A helical minibinder against PqiC

A surface that mixes greasy side chains with charges of both signs asks a binder to cover the first without stranding the second. This is the problem on PqiC, a membrane integrity-associated transporter subunit from Rhodoferax sp. BAB1, where strands bearing tyrosine, leucine and phenylalanine lie among loops bearing arginine and glutamate. All structures and outcomes here come from computation, not from experiment.

Target sequence: MRSLHVNKLVAWRRFFLTVPVVLLAACAALPERAPAPLRYDFGPSAAVLAQPVSGARPLLALRVQASPALDSPAMLYRLAYADAQQLRAYSQSRWAMVPAELVQQRLREGLGRQFVLPPGDVAPRLLLIELDEFSQLFSSPEQSAGLLRLRATLLQRTAGGEQLLAQRELQLQQPAASADAAGGVRALGAATDAALTELVQWLQMQR

Starting binder sequence: QDELSDEELDEALRQLRDRFLDSDDPDERQAIKRELAELADKAADSGNMEFRRAVYKLFKFFKRNDRNSSDDDDDR

A model of the two together, with the target as the first chain:
Amino acid sequence: MRSLHVNKLVAWRRFFLTVPVVLLAACAALPERAPAPLRYDFGPSAAVLAQPVSGARPLLALRVQASPALDSPAMLYRLAYADAQQLRAYSQSRWAMVPAELVQQRLREGLGRQFVLPPGDVAPRLLLIELDEFSQLFSSPEQSAGLLRLRATLLQRTAGGEQLLAQRELQLQQPAASADAAGGVRALGAATDAALTELVQWLQMQR
Amino acid sequence: QDELSDEELDEALRQLRDRFLDSDDPDERQAIKRELAELADKAADSGNMEFRRAVYKLFKFFKRNDRNSSDDDDDR
């Protein structure tokens, strides 16, 4: 009992010495923070470098909307062999912008050769794009493809409202050259360019 | 975020396989497939092709053992 005060002081000093050691060990045991994810877009387009067709080009408004599942920069994939209904995201790779904006930017670049596309929705005709699928599908660990599904609606604007002129659904699949996020980027870029080709041909038929 | 060693991954897959074979309960088998799907996500994200193939083979094994397909289809 006469050393209780000394025992408390010794116990407190031992606690003080052990606490810093435990804290240092805890800091050493913390995982390293992962690097920031890589950010991808479709890169420069050869179509942007092409000259517009000669002559007057009709006005066309373009609006791209995407399903809520695509309303983030997450790069999405599916594993068909596990569950094709599960939509997953790469942890180390992201889009530079949401898929609707990627697709809109690419479509504006390509359509601009044949149309004048104002920055807003001010034109006699509106091309509405509804993007429903924009993911990489793995059929096996080594084999994947970029999947793009969209619905294109062409509307004629009048003083009384909007008239439906035509509608088309596109489902594009392009093989990925590598079974990783970079392969998915190239495949989805190629699928978007294939969709652009189909839309240009389709719009020419709606003149 | 801890990376599992190759030996730890192999053991995890072995345990899932054994649990699947030992279970007749469809709900438990579905839970085991969900656990394997979480490993599949890590495999797809990691770039470790050996691990990705091991996960893929186990899914194929589960699909085969959920159906009597080895005897049905191709008796020829």

The binder has 76 residues, and every residue mentioned with a higher number is the target's. Binder helix 2 faces Y77, L79, R88 and S91, while helix 3 lies along Y81, A82 and the stretch from S140 to E142. Each trial is compared with the baseline, the best design up to that point.

Trial 1 makes the replacements D41Y/Y56H, and predicted binding is stronger. On helix 2, D41 forms a salt bridge with target R88. Tyrosine gives this up but lies against Y77, L79, Q86 and R88, and hydrogen bonds to Y77 and the backbone of L79, D83 and Q86. H56 keeps the old tyrosine's neighbours, so position 41 is the likelier source of the gain, though it is not tested alone. Both replacements enter the baseline.

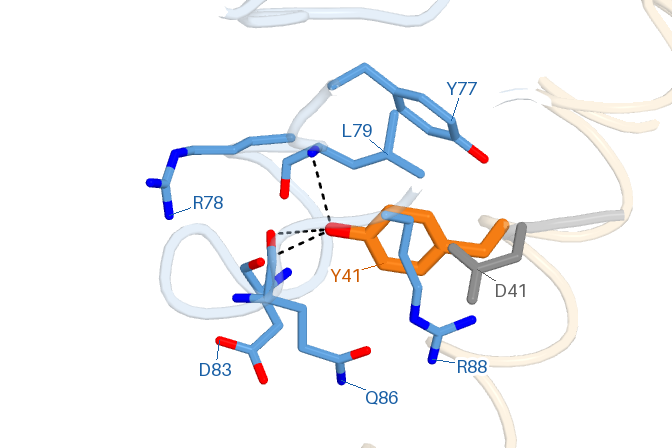
D41Y, with the old side chain in gray, the new one in orange, and target residues including Y77, L79, Q86 and R88 in blue. Throughout, dashed lines are the polar contacts of just the one model drawn; the text goes by what most predictions agree on, which may be fewer bonds.

In trial 2, E38K/R52N ranks lower. Reversing the charge at binder position 38 removes a salt bridge to R88. On helix 3, the shorter asparagine still touches P141 but lacks arginine's hydrogen bonds to the backbone of P141 and A179. Either loss could matter, and the baseline stands.

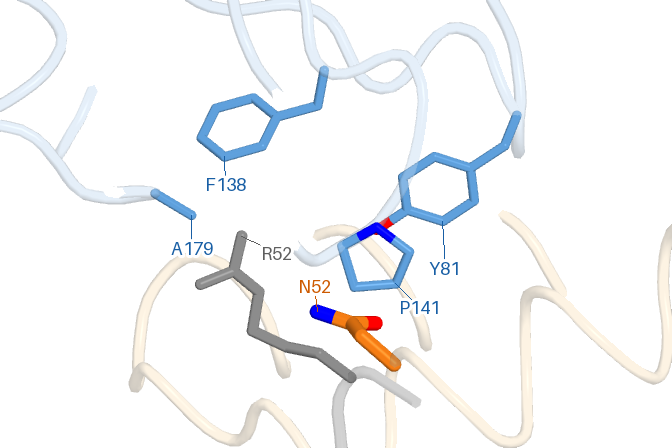
R52N beside target F138, P141 and A179.

With E38N/D45E/R52K, trial 3, the modelled interaction gets much weaker. The binder cannot be placed reliably, so its new contacts are unknown. The old residues supply polar links to R88, S91 and the target backbone, which may depend on reach as well as charge.

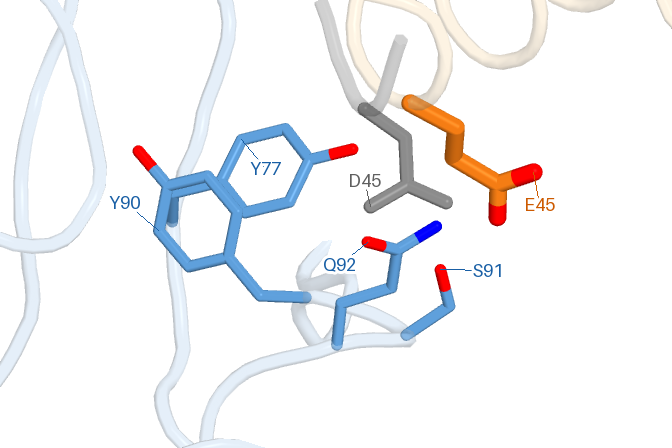
D45E laid onto the earlier pose, near target Y90, S91 and Q92.

Trial 4, A37Y/E38A, ranks far lower and yields no dependable arrangement. Binder A37 only grazes A82 and Q86, and a ring there may crowd them, while alanine at 38 cannot pair with R88.

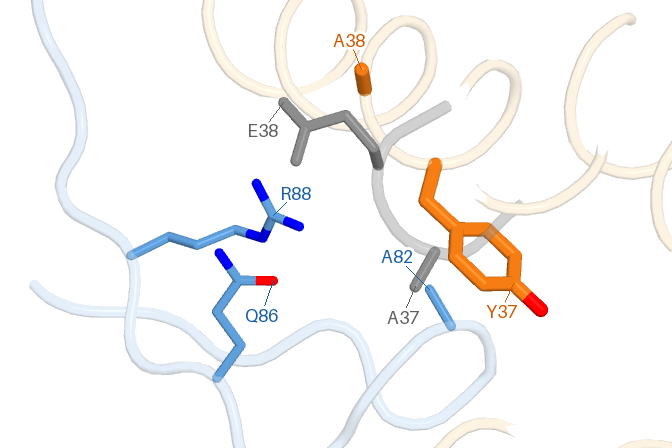
A37Y/E38A with target A82, Q86 and R88.

Trial 5 introduces Y41I/M49F, and predicted binding is much weaker, with the binder's position uncertain. Isoleucine has neither the ring nor the hydroxyl of Y41, and phenylalanine replaces a flexible methionine against target P141. Either could spoil the fit.

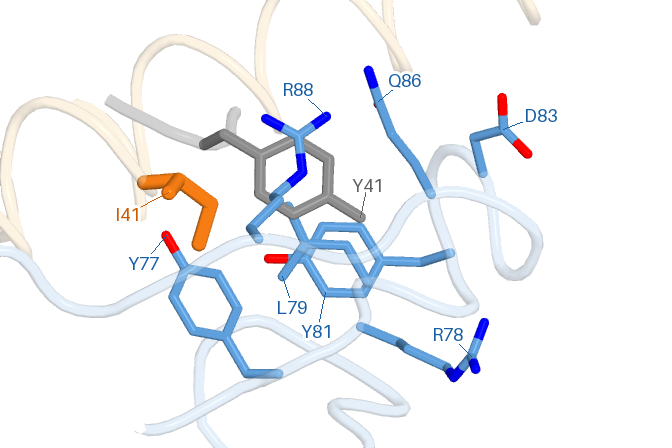
Y41I among target Y77, L79, Q86 and R88.

For A44M/R52L/F59L, trial 6, the modelled interaction gets stronger. On helix 2, A44 touches target Y77 and L79, and methionine extends to Y90 and F138 as well, plausibly filling hydrophobic space that alanine leaves empty. L52 stays against P141 without arginine's hydrogen bonds, and L59 meets Y81 as well as A82. Binder D45 loses its bond to the S91 backbone. The set seems to trade polar links for nonpolar contact, and all three replacements are carried forward.

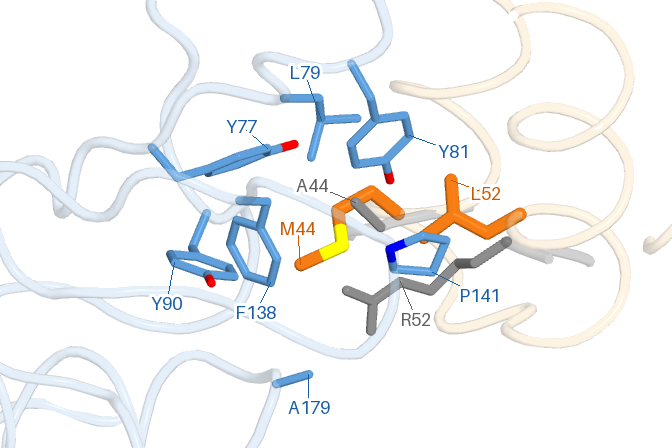
A44M/R52L with target Y77, L79, Y90, F138 and P141.

Trial 7, A37Q/R53I, ranks far lower. Glutamine gains a hydrogen bond to the backbone of target A82, but isoleucine, though still against P141 and E142, cannot keep the salt bridge to E142. The binder shifts, and Y41 loses its contact with Y77 and its bonds to L79 and D83. The new bond apparently cannot pay for these losses.

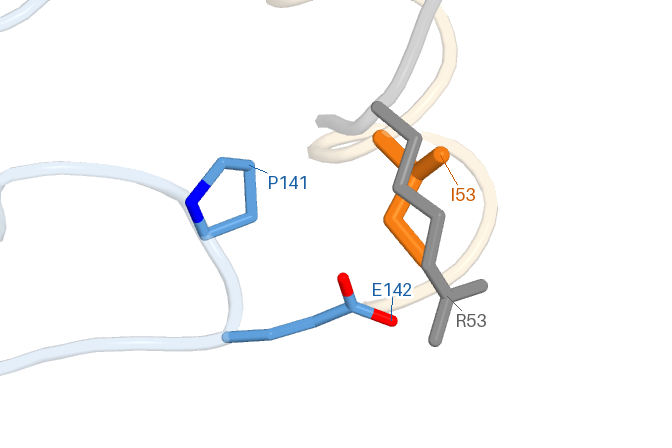
R53I beside target P141 and E142.

Y41M/R53N, in trial 8, makes predicted binding much weaker. No trustworthy model of the complex results, perhaps because helix 2 loses its tyrosine just as helix 3 loses the charge that pairs with E142.

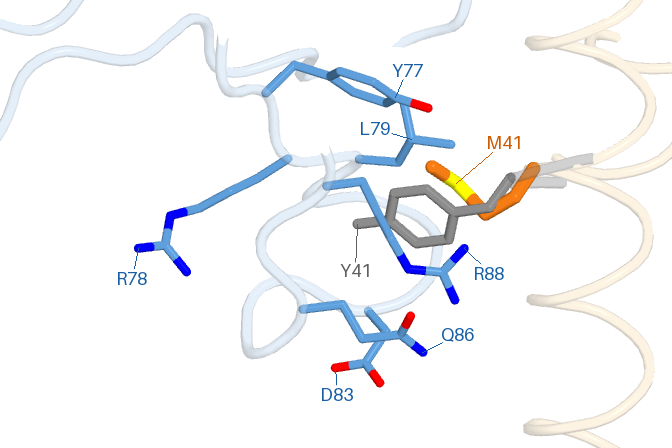
Y41M laid onto the earlier pose, near target Y77, L79 and R88.

Trial 9 tests D45L/R53Y, and the modelled interaction gets much weaker, leaving the docking unresolved. Leucine cannot reproduce the aspartate's hydrogen bond to target S91, nor tyrosine the salt bridge to E142, which suggests that bulk is a poor substitute at one or both sites.

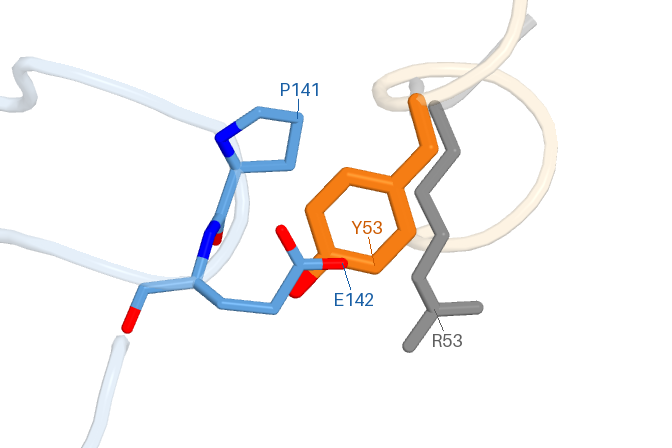
R53Y laid onto the earlier pose, beside target P141 and E142.

In trial 10, S23T/Y41D/L59F ranks far lower, with no reliable placement. Binder S23 lies in a loop without lasting target contact, and the other replacements restore starting residues. Losing the broad contact of Y41 is the likeliest cause, although the starting design does dock with aspartate there.

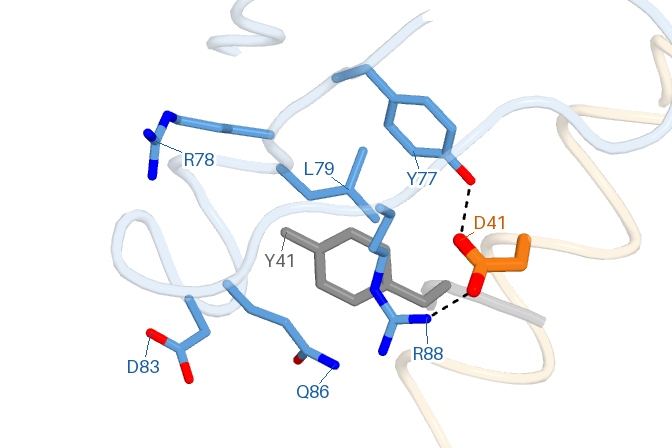
Y41D among target Y77, L79, Q86 and R88.

Trial 11, A40S/M44Q, leaves predicted binding about the same. Serine, like alanine, only brushes L79 and A82. Glutamine keeps methionine's contacts with Y77, L79 and F138, loses Y90 and adds a hydrogen bond to the A179 backbone. Reach may therefore count for more at position 44 than strict hydrophobicity. Neither replacement is kept.

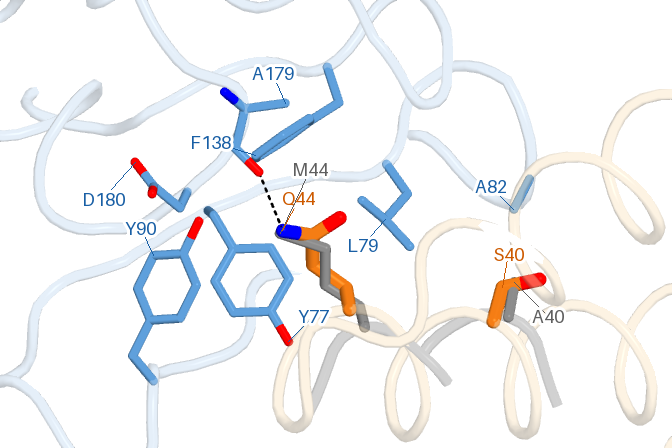
A40S/M44Q with target Y77, L79, F138 and A179.

With Y41R/L52F/H56L in trial 12, predicted binding is much weaker, and the complex is too uncertain to read. The replacements remove the ring lying on Y77 and L79, put a positive charge near target R88, and reshape the face that helix 3 presents to P141. Their effects cannot be separated.

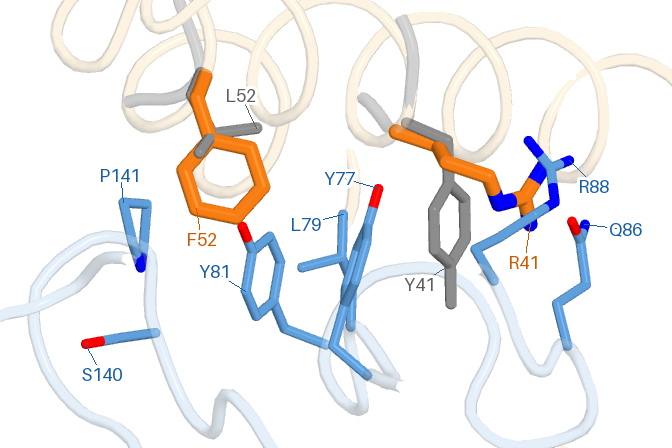
Y41R/L52F laid onto the earlier pose, near target Y77, L79, R88 and P141.

Trial 13, H56Y/L59F, ranks higher. Both helix 3 positions regain their starting residues and keep their partners: Y81, S140 and P141 for position 56, and Y81 and A82 for 59. Elsewhere, binder A37 loses its hold on A82, and Y41 its bonds to the L79 and D83 backbone. The contacts alone do not explain the gain, though larger rings may cover the same patch more fully. Both replacements join the baseline.

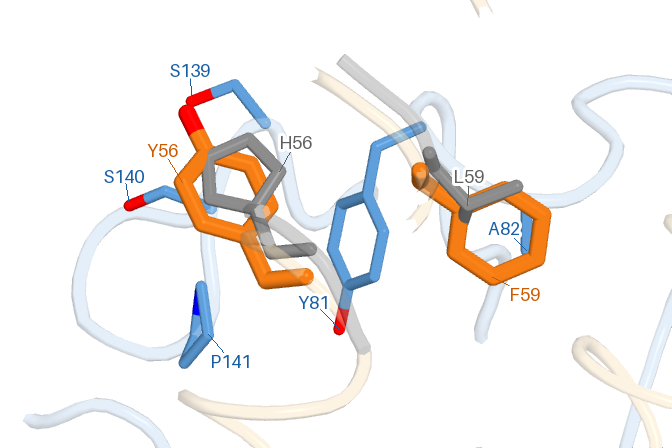
H56Y/L59F with target Y81, A82, S140 and P141.

After A40G/L52F, trial 14, the modelled interaction is essentially unchanged. Glycine gives up a marginal touch on L79. Phenylalanine reaches L79 in addition to P141, but binder M44 loses L79 and M49 loses P141, so contact seems merely redistributed. The baseline is retained.

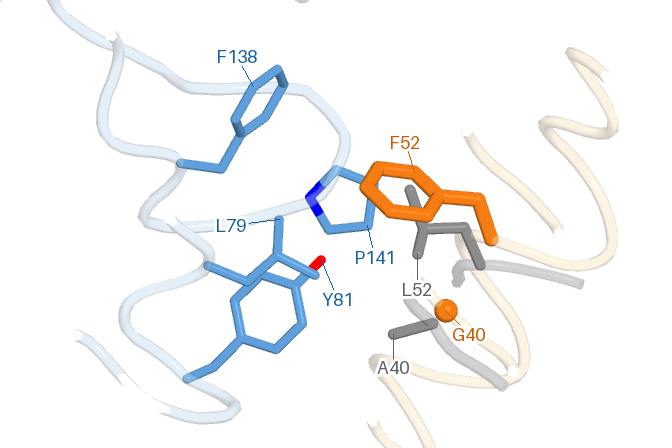
A40G/L52F near target L79, Y81, F138 and P141.

Trial 15 brings M44F/Y56E, and predicted binding is weaker. Each new side chain keeps its predecessor's neighbours, and Y41 even recovers its bonds to L79 and D83. Glutamate, however, puts a negative charge close to target E142 in place of an aromatic ring. Repulsion is a reasonable explanation, though a cost from the rigid F44 is not excluded.

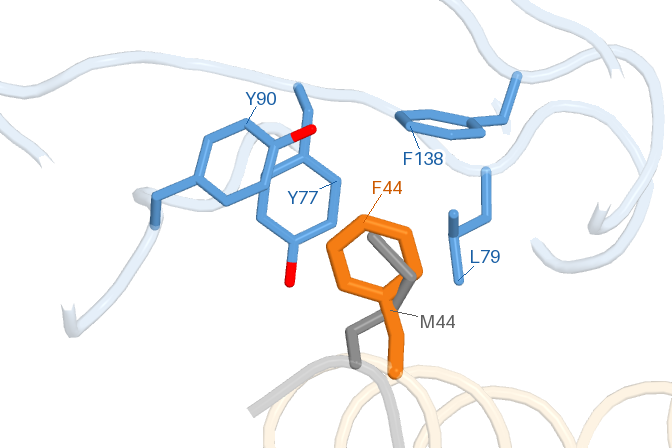
M44F among target Y77, L79, Y90 and F138.

V55I/N68A, trial 16, ranks about level with the baseline and is not adopted. These positions, on binder helices 3 and 4, make no persistent contact with the target before or after.

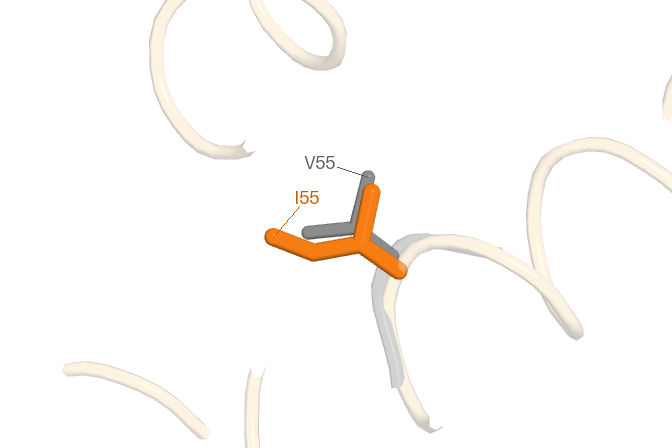
V55I, with no target residue near enough to be drawn.

In trial 17, Y41L/M44I makes the modelled interaction much weaker, and no clear binding mode emerges. Both residues are hydrophobic, but leucine lacks tyrosine's flat ring and isoleucine lacks methionine's reach toward Y90 and F138. Shape appears to matter as well as greasiness.

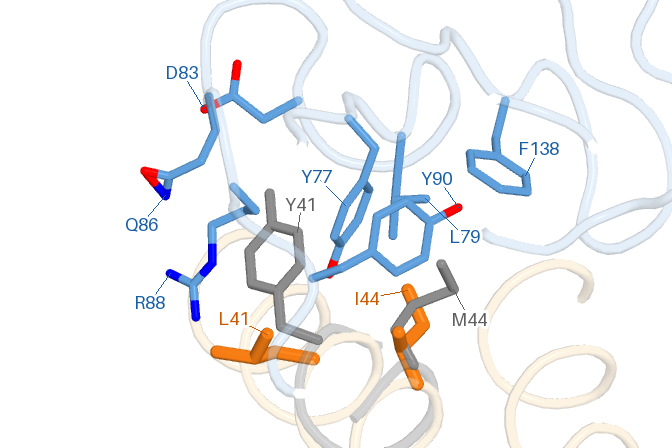
Y41L/M44I laid onto the earlier pose, near target Y77, L79, Y90 and F138.

Trial 18, E38K/A40G/Y56K, ranks far lower and gives no credible placement. One lysine replaces the acidic partner of target R88, another replaces the ring against Y81 and P141, and glycine may loosen helix 2. Any of these could contribute.

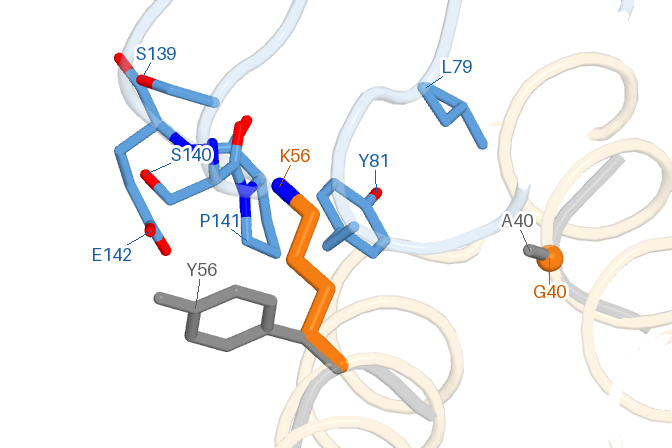
A40G/Y56K laid onto the earlier pose, near target L79, Y81, P141 and E142.

The best design overall is that of trial 13. It differs from the start by D41Y/A44M/R52L, ranks far higher, and has a confidently predicted interface.

Final binder sequence: QDELSDEELDEALRQLRDRFLDSDDPDERQAIKRELAELAYKAMDSGNMEFLRAVYKLFKFFKRNDRNSSDDDDDR

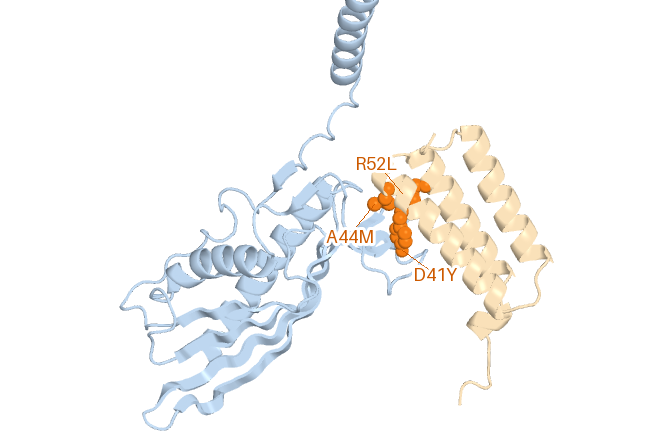
The whole final complex, with the target pale blue, the binder pale orange and the side chains that differ from the start as orange spheres.

The predictions favor a binder that covers target Y77 and L79 from helix 2, with tyrosine at position 41 and a long, flexible side chain at 44 that reaches F138. Methionine serves there, and glutamine appears comparable. On helix 3 they favor nonpolar contact with P141 from M49 and from leucine or phenylalanine at 52, together with aromatic rings at 56 and 59 against Y81. Complementary charges flank this core, binder E38 pairing with target R88 and binder R53 with target E142.

The predictions argue against replacing Y41, breaking either of those salt bridges, or placing an acid at 56 near E142. Every trial that does so ranks lower, although each also carries other replacements, so these cautions are inferences.